# Designing an antibody Fv against a bacterial MoaD/ThiS family protein

The target, a bacterial MoaD/ThiS family protein: MTGVKIKVKFFAYFREVFGAREKELVVEKGATLAELFKKIIETPQQEKELLAGGQLKLQVVIMINGSVVPAEALESRRLEDHSVVAIFPMMGGG

The starting Fv, numbered sequentially along each chain: VH: QVQLVQSGAEVKKPGSSVKVSCKASGGNFSLSEIHWVRQAPGQGLEWIGRIALVKDIINYNQKFKGRATITADKSTSTAYMELSSLRSEDTAVYYCARQDLDAEEDPPYWGQGTLVTVSS VL: QIQLTQSPSSLSASVGDRVTITCSASSSVKLLYWYQQKPGKAPKAWIYYGSKLISGVPSRFSGSGSGTDYTLTISSLQPEDFATYYCQQSDDLPWTFGGGTKVEIK

Structure prediction before any mutation:
């Protein structure tokens, strides 16, 4: 197919918010992390937990294949096939 | 299994400083937050501050403005809290509490506490 | 900062009694924790997210509520439940705690 397969893992309170420990998605080849987030966010509550004013909330931590990804890379980071994206909340300040 | 072991009790004079250590074992220390909470005798719990190791972010309760310093050493999995300009009202048990971002359950784990007594 | 008001401050009850402790927040919270603390010991996490029991917590304990109003219930009080119970929120920094509820067994 023309897309790449991404596994998204949710931790802590995000498991409650997304109702799952993980999801598998197909995104277009060359898709950014921001485009992945548009696909996983399905409700206003989910958006509110991840984003403020269209930007990633400070308390959201993202790891790709075990490495922390800075929030400023949201629009520039391209996803590779079979990547694992883990999403965590920091405690407090949210 | 996550464990937090704190340094021993200390007796301090007013105006001095104390540095409490909190050695963590188990889990991924770099994916944790270490919070510091104190409890004066017969009183409730009061948050001092935290270090979020995943982003190296430190926050302090404004009440402790300029007196508390929180640090961590990832190589030894140890967090520290130093409180300066001590007063008698700083007499309390000081706890570290660890929250792991990747934990199966989302409770903080607490150290055993460190009694700091400030007396003239 | 989010203030937590806990009620009652103390209570005395018999073994087998149903005990209810409340925690009211000054604004809506979702990361609401309950702790049990025995004299001379660190607080122990008991309930998280308002209603989820920590592994090993007896099933006679339950948590309920959402938003600003939360309740801890002990359906049948046992002698080992003598302790002080605290609510705590981690939605915002600073962490804030309720004033505690001391549960004494008659």
């Amino acid at each position: 197919m023309t897309g790449v397969k991404i596994k998204v893992k949710f931790f802590a309170y995000f498991r409650e918010v997304f109702g799952a420990r993980e999801k598998e998605l197909v995104v277009e080849k060359g898709a950014t992390l921001a485009e992945l987030f548009k696909k996983i966010i399905e409700t206003p509550q989910q958006e509110k937990e991840l984003l403020a004013g269209g930007q990633l909330k400070l308390q959201v931590v993202i790891m790709i294949n075990g490495s922390v990804v800075p929030a400023e890379a949201l629009e520039s980071r391209r996803l590779e096939d079979h990547s694992v994206v883990a999403i965590f909340p920091m405690m407090g300040g949210g | 299994q996550v464990q937090l072991v704190q340094s021993g009790a200390e007796v301090k004079k007013p105006g001095s400083s104390v540095k409490v250590s909190c050695k963590a074992s188990g889990g991924n220390f770099s994916l944790s937050e270490i919070h510091w909470v104190r409890q004066a005798p017969g009183q409730g719990l009061e948050w001092i501050g935290r270090i979020a190791l995943v982003k190296d972010i430190i926050n302090y309760n404004q009440k402790f403005k300029g007196r508390a310093t929180i640090t961590a050493d990832k190589s030894t999995s140890t967090a520290y809290m130093e409180l300066s300009s001590l007063r008698s009202e700083d007499t309390a048990v000081y706890y570290c509490a660890r929250q792991d971002l990747d934990a199966e359950e989302d409770p903080p784990y607490w150290g055993q506490g460190t009694l700091v007594t400030v007396s003239s | 900062q989010i203030q937590l008001t806990q009620s009652p401050s103390s209570l005395s009850a018999s073994v087998g009694d149903r005990v209810t402790i409340t925690c009211s927040a000054s604004s809506s919270v979702k990361l609401l924790y309950w702790y049990q603390q025995k004299p001379g010991k660190a607080p122990k996490a008991w309930i998280y997210y308002g209603s989820k029991l920590i592994s090993g917590v007896p099933s006679r304990f339950s948590g309920s509520g959402s938003g600003t109003d939360y309740t801890l219930t002990i359906s049948s009080l046992q002698p080992e439940d003598f302790a002080t119970y605290y609510c705590q929120q981690s939605d915002d920094l600073p962490w804030t705690f309720g004033g505690g509820t001391k549960v004494e067994i008659k």

All structures and effects on binding described here are computed, not measured.

## Step 1: VH K55F and VL D92S

VH K55F with VL D92S is predicted to diminish binding sharply. VH K55 hydrogen-bonds to the backbone of target L58 and V60, while VL D92 only grazes the target. The variant cannot be placed reliably, so its contacts are unknown, but a phenylalanine side chain cannot donate lysine's hydrogen bonds, a plausible cost.

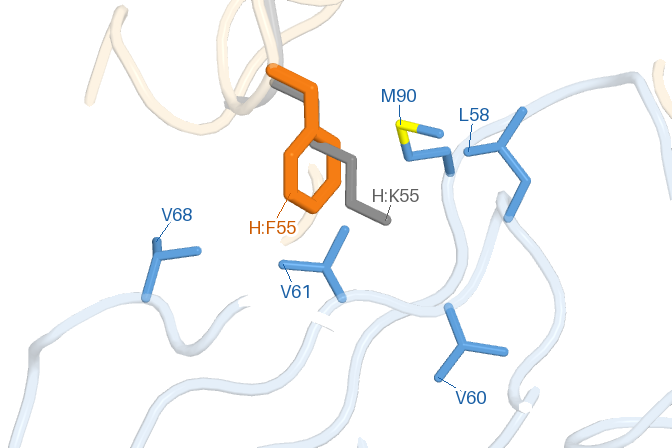
VH K55F overlaid on the earlier pose near target L58, V60 and M90, with the old side chain gray, the new one orange and target residues blue. Here and below, any dashes link polar atoms that lie close in one sampled model; the discussion ignores those that don't recur across predictions.

## Step 2: VH E33L and VL K30H/L93F

VH E33L with VL K30H/L93F performs about like the starting design in silico. VH L33 keeps target M90 but loses the hydrogen bond to M91, and VL H30 gives up the salt bridge to target E49. VL F93 reaches target G93, and nonpolar contacts grow elsewhere, perhaps offsetting the polar losses. The starting design stays.

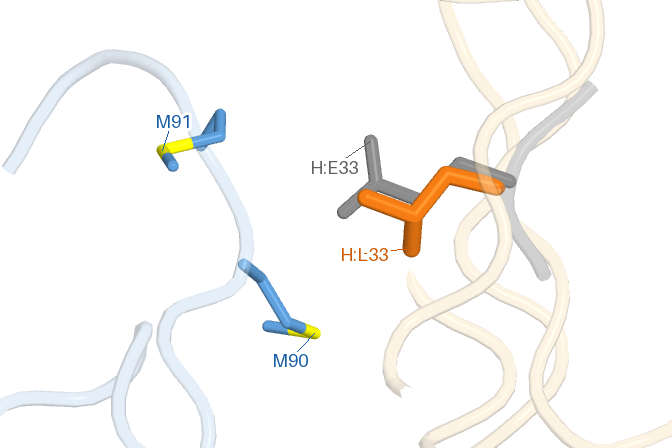
VH E33L beside target M90 and M91.

## Step 3: VH D102E and VL Y33F/S90G

The predicted effect of VH D102E with VL Y33F/S90G is positive, and all three changes carry forward. VH E102 still lies against target F11 and F88, and VL G90 keeps the backbone hydrogen bond to target G92. VL F33, lacking tyrosine's hydroxyl, now settles against target M91, as does VL W95. Aromatic rings suit methionine's polarizable side chain, though this step cannot apportion the credit.

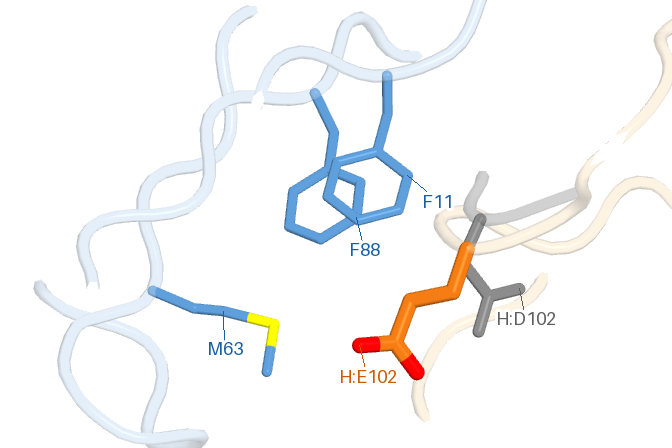
VH D102E beside target F11, M63 and F88.

## Step 4: VH V54F/E102V

VH V54F/E102V underperforms the best design so far in silico. Despite its size, VH F54 loses target V68 while keeping V61 and M90. VH V102 retains target F88 but no longer reaches F11. Fit seems to matter more here than added hydrophobicity.

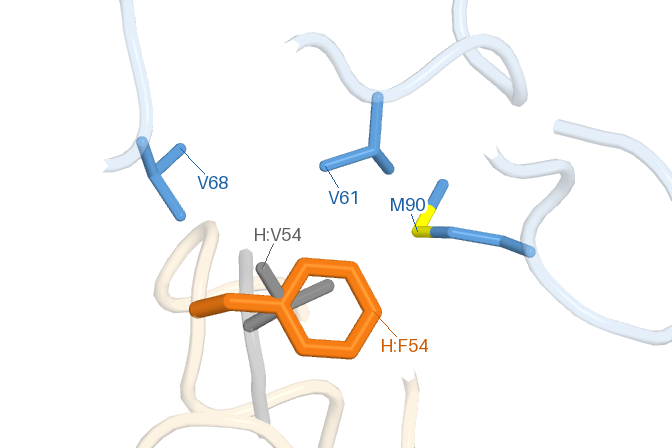
VH V54F near target V61, V68 and M90.

## Step 5: VH A103F and VL Y49I/W95M

VH A103F with VL Y49I/W95M leaves predicted binding about level and is not kept. VH F103 gains target A12, P89 and M91, and VL M95 stays on M91. However, VL I49 loses the tyrosine's contacts with target A12, Y13 and E16, and VH E33 loses its hydrogen bond to target M91. The gains and losses may cancel.

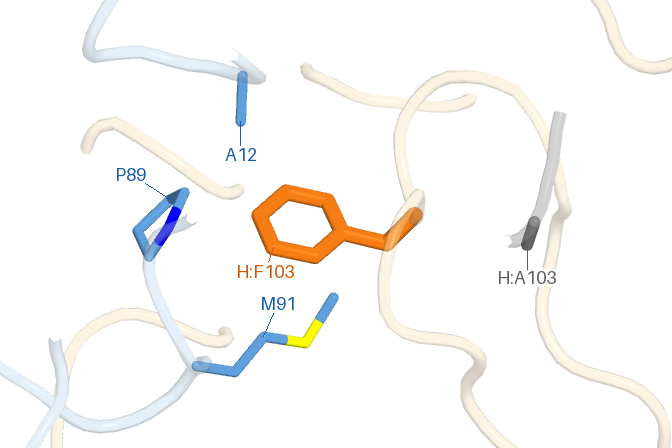
VH A103F near target A12, P89 and M91, with the old binder overlaid on the new pose.

## Step 6: VH K55L/Q99I/A103V

With VH K55L/Q99I/A103V, the modelled interface deteriorates markedly. VH L55 touches target V68 and M90 but loses the hydrogen bonds to L58 and V60, and neighbouring VH V54 and I57 shed contacts too. VH I99 gains closer contact with target M91, while VH V103 remains peripheral. As in step 1, suspicion falls on removing the lysine's hydrogen-bond donor, although neither step isolates that change.

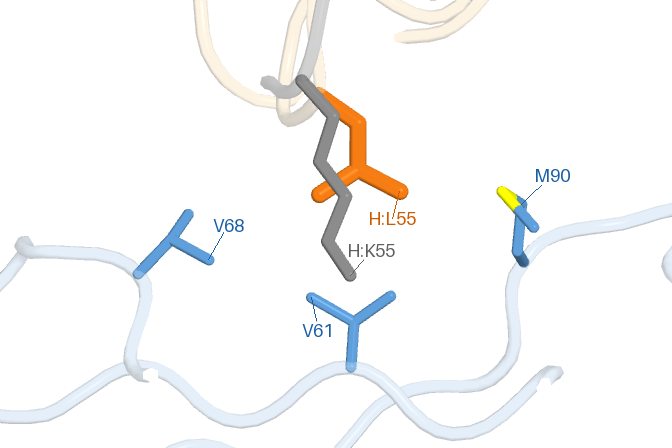
VH K55L near target V61, V68 and M90, with the old binder overlaid on the new pose.

## Step 7: VH E102D

The reversion VH E102D is predicted to diminish binding. Aspartate keeps target F88 but loses F11. Because the charge is unchanged, glutamate's extra methylene probably helps it span both rings in this design, suggesting that it contributed to step 3. VH E102 stays.

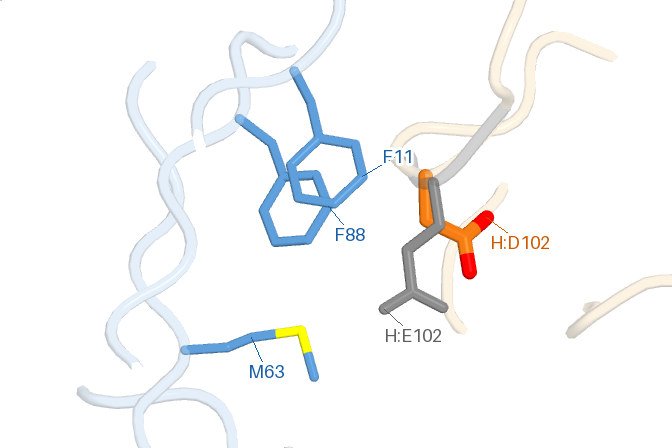
VH E102D beside target F11, M63 and F88.

## Step 8: VH Q99F/E104Y and VL D92L

For VH Q99F/E104Y with VL D92L, the predicted effect is negative. VH F99 meets target M91, but VH Y104 exchanges a salt bridge with target R21 for contact with A12. VL L92 stays marginal, while VL K30 and Y49 lose some packing. The lost charge pair may matter, although VH E105 forms another with target R15.

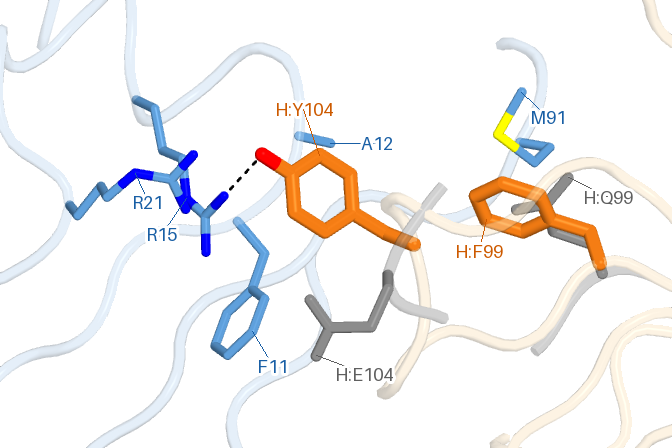
VH Q99F/E104Y near target A12, R15, R21 and M91, with the old binder overlaid on the new pose.

## Step 9: VH A103G and VL G90Y

VH A103G with VL G90Y underperforms in silico. VL Y90 adds contact with target M91 and keeps the backbone bond to G92, but VH G103 loses its faint touch on target R15. VL Y49 and K52 also stop packing against target E16. Either crowding by tyrosine or a more flexible VH loop could be responsible.

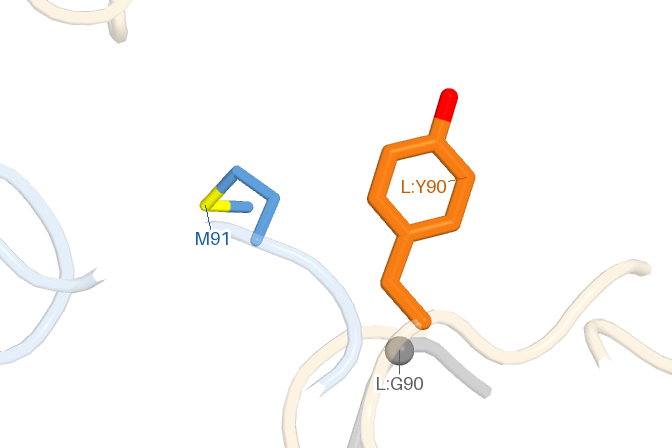
VL G90Y beside target M91.

## Step 10: VH K55R

The predicted effect of VH K55R is neutral, so lysine stays. Arginine reproduces the hydrogen bonds to target L58 and V60 and the contact with M90. This supports the idea that the position needs a long side chain ending in a donor for backbone carbonyls.

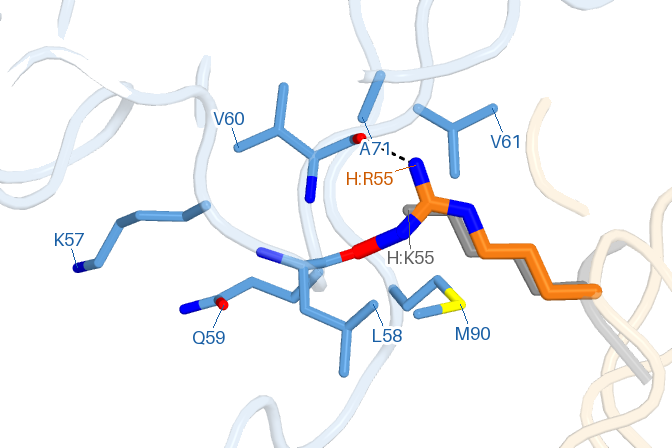
VH K55R near target L58, V60 and M90.

## Step 11: VL G90F

With VL G90F, the modelled interface deteriorates. The new ring reaches target M91, but VL F33 loses its own contact there, and the backbone hydrogen bond from VL position 90 shifts from target G92 to G93. The ring may lack room among its present neighbours.

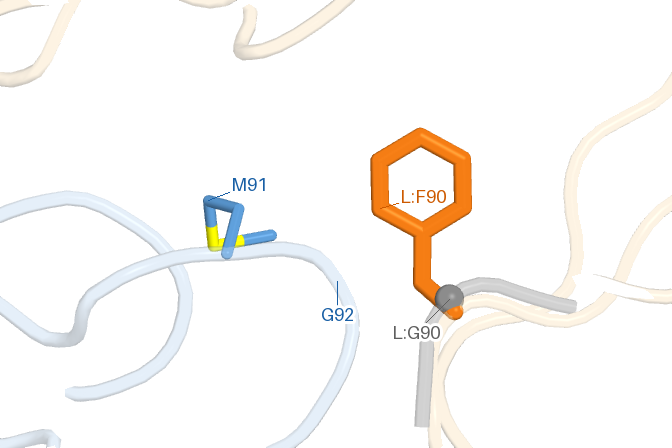
VL G90F beside target M91 and G92.

## Step 12: VL G90F/W95F

VL G90F/W95F outperforms the best design so far in silico, and both changes are kept. VL F90 rests against target M91 with the backbone bond to G92 preserved, and VL F95 touches both residues. VL F33 and L93 lose contacts.

Only VL W95F separates this variant from step 11, so the smaller ring plausibly makes room for VL F90. It is not tested alone, but the comparison shows why neighbouring positions are worth changing together.

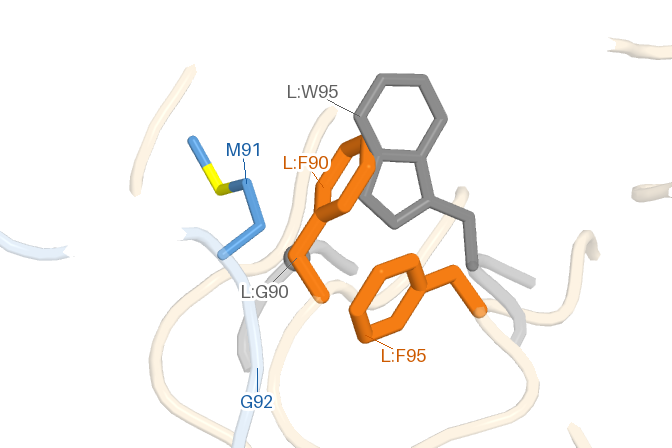
VL G90F/W95F beside target M91 and G92.

## Step 13: VH L101Y

VH L101Y is predicted to boost binding and carries forward. Tyrosine keeps target F88 and trades V61 for M90, giving its ring aromatic and sulfur-containing partners. The loop adjusts too: VH E102 moves from target F88 to F11, and VH A103 gains a backbone hydrogen bond to target R15 as VH E104 loses its salt bridge there. The benefit may come from both the ring and this rearrangement.

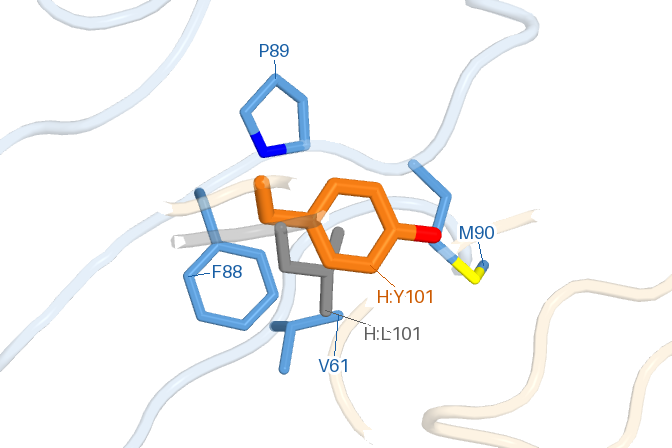
VH L101Y near target V61, F88 and M90.

## Step 14: VL F90I

VL F90I has a negative predicted effect. Isoleucine keeps both the contact with target M91 and the backbone bond to G92, so the contacts do not explain the result. A flat ring may simply cover methionine better than a branched chain does.

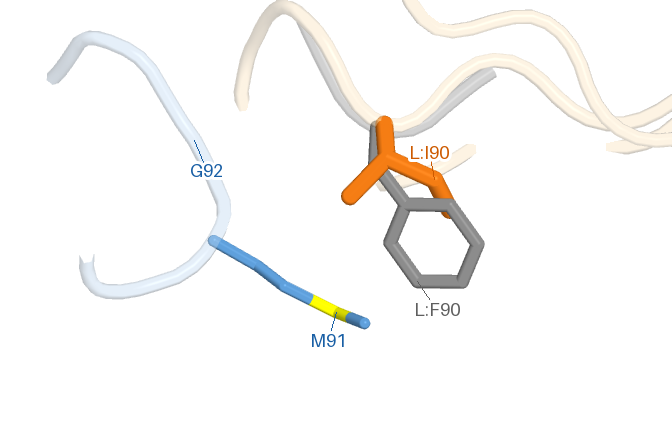
VL F90I beside target M91 and G92.

## Step 15: VH Y101L and VL F90L

Together, VH Y101L and VL F90L underperform in silico. VH L101 keeps target F88 but loses M90, while VL L90 retains the phenylalanine's partners. Their shares cannot be separated, but steps 13 and 14 suggest that both rings are worth keeping.

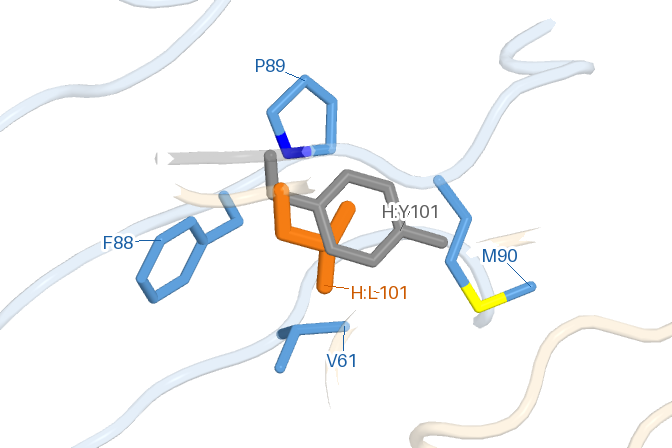
VH Y101L near target V61, F88 and M90.

## Step 16: VH D106G and VL Y49R/F95M

VH D106G with VL Y49R/F95M has a strongly negative predicted effect. VH G106 loses target A12, and VL M95 loses target G92. VL R49 gains a salt bridge with target E16 but gives up the hydrogen bond to Y13. The backbone bonds from VH A103 and E104 to target R15 also vanish, though VH E104 now pairs with its charge. New salt bridges apparently cannot repay such widespread losses.

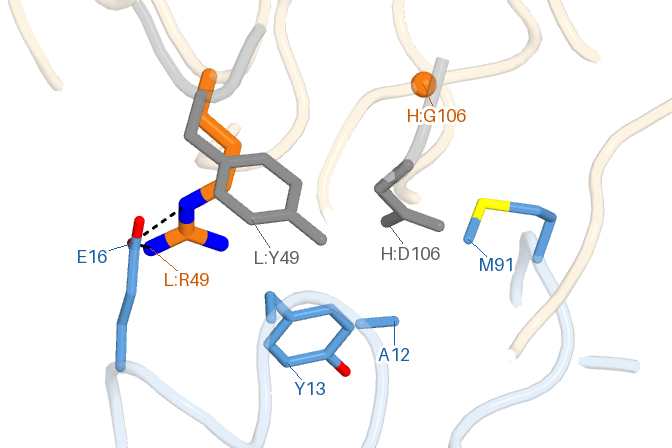
VL Y49R and VH D106G near target A12, Y13 and E16.

## Step 17: VH A52D/Y101W

VH A52D/Y101W is predicted to diminish binding greatly. VH W101 spreads over target A12, F88, P89 and M91 but leaves M90, as does VH V54. VH E102 loses target F11, and VH A103 its bond to target R15. VH D52 only brushes target M90, yet brings a charge near a nonpolar surface. That charge, tryptophan's bulk or both could be the cause.

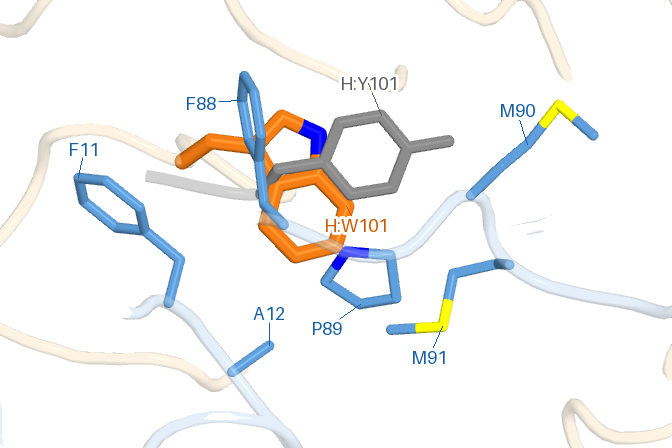
VH Y101W near target A12, F88, P89, M90 and M91.

## Step 18: VH K55R

Tried on the best design so far, VH K55R again leaves predicted binding essentially unchanged. Arginine preserves the bonds to target L58 and V60 and the contact with M90, and VL Y49 picks up target A12 without evident benefit. Lysine is retained.

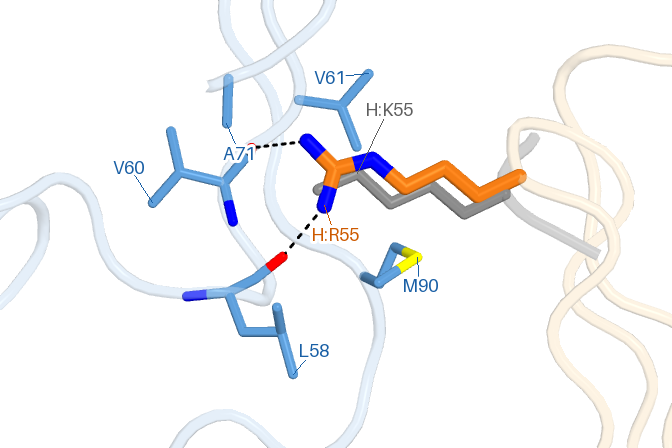
VH K55R beside target L58, V60 and M90.

## The final design

The overall best comes from step 13 and far outperforms the start in silico. It carries VH L101Y/D102E and VL Y33F/S90F/W95F, and its interface is predicted with confidence.

Its sequence: VH: QVQLVQSGAEVKKPGSSVKVSCKASGGNFSLSEIHWVRQAPGQGLEWIGRIALVKDIINYNQKFKGRATITADKSTSTAYMELSSLRSEDTAVYYCARQDYEAEEDPPYWGQGTLVTVSS VL: QIQLTQSPSSLSASVGDRVTITCSASSSVKLLFWYQQKPGKAPKAWIYYGSKLISGVPSRFSGSGSGTDYTLTISSLQPEDFATYYCQQFDDLPFTFGGGTKVEIK

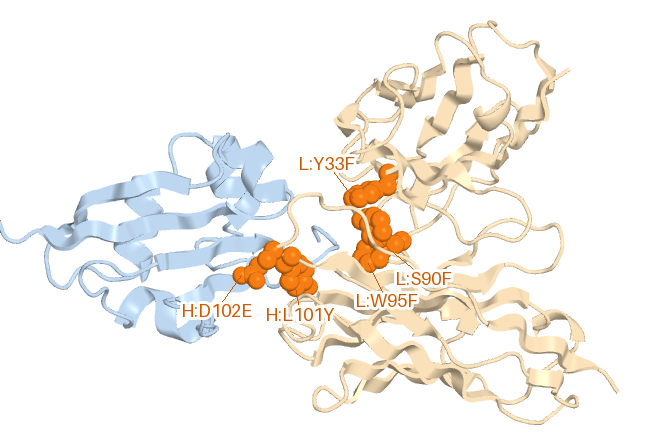
The final complex, with the target pale blue, the binder pale orange and side chains that differ from the start as orange spheres.

## What this target wants from a binder

Around target M91 and the glycines after it, the predictions favor aromatic packing combined with hydrogen bonds to the backbone. Phenylalanines at VL 90 and 95 supply the packing, while VH E33 and R50 and the backbones of VL F90 and D91 supply the bonds. A ring at VL 90 is disfavored while VL 95 remains tryptophan.

On the nonpolar surface formed by target F11, V61, F88 and M90, the models prefer tyrosine at VH 101 and glutamate at VH 102, alongside the retained VH V54. Next to it, VH 55 appears to need lysine or arginine to bond with the backbone of target L58 and V60.

Around target Y13, R15, E16 and R21, the favored design keeps VL Y49, the lysines at VL 30 and 52, the acidic VH E104 and the backbone bonds of its loop. Mostly on the evidence of combined changes, the predictions argue against trading these polar contacts for hydrophobic ones, putting a nonpolar residue at VH 55, or adding bulk merely to touch more of the target.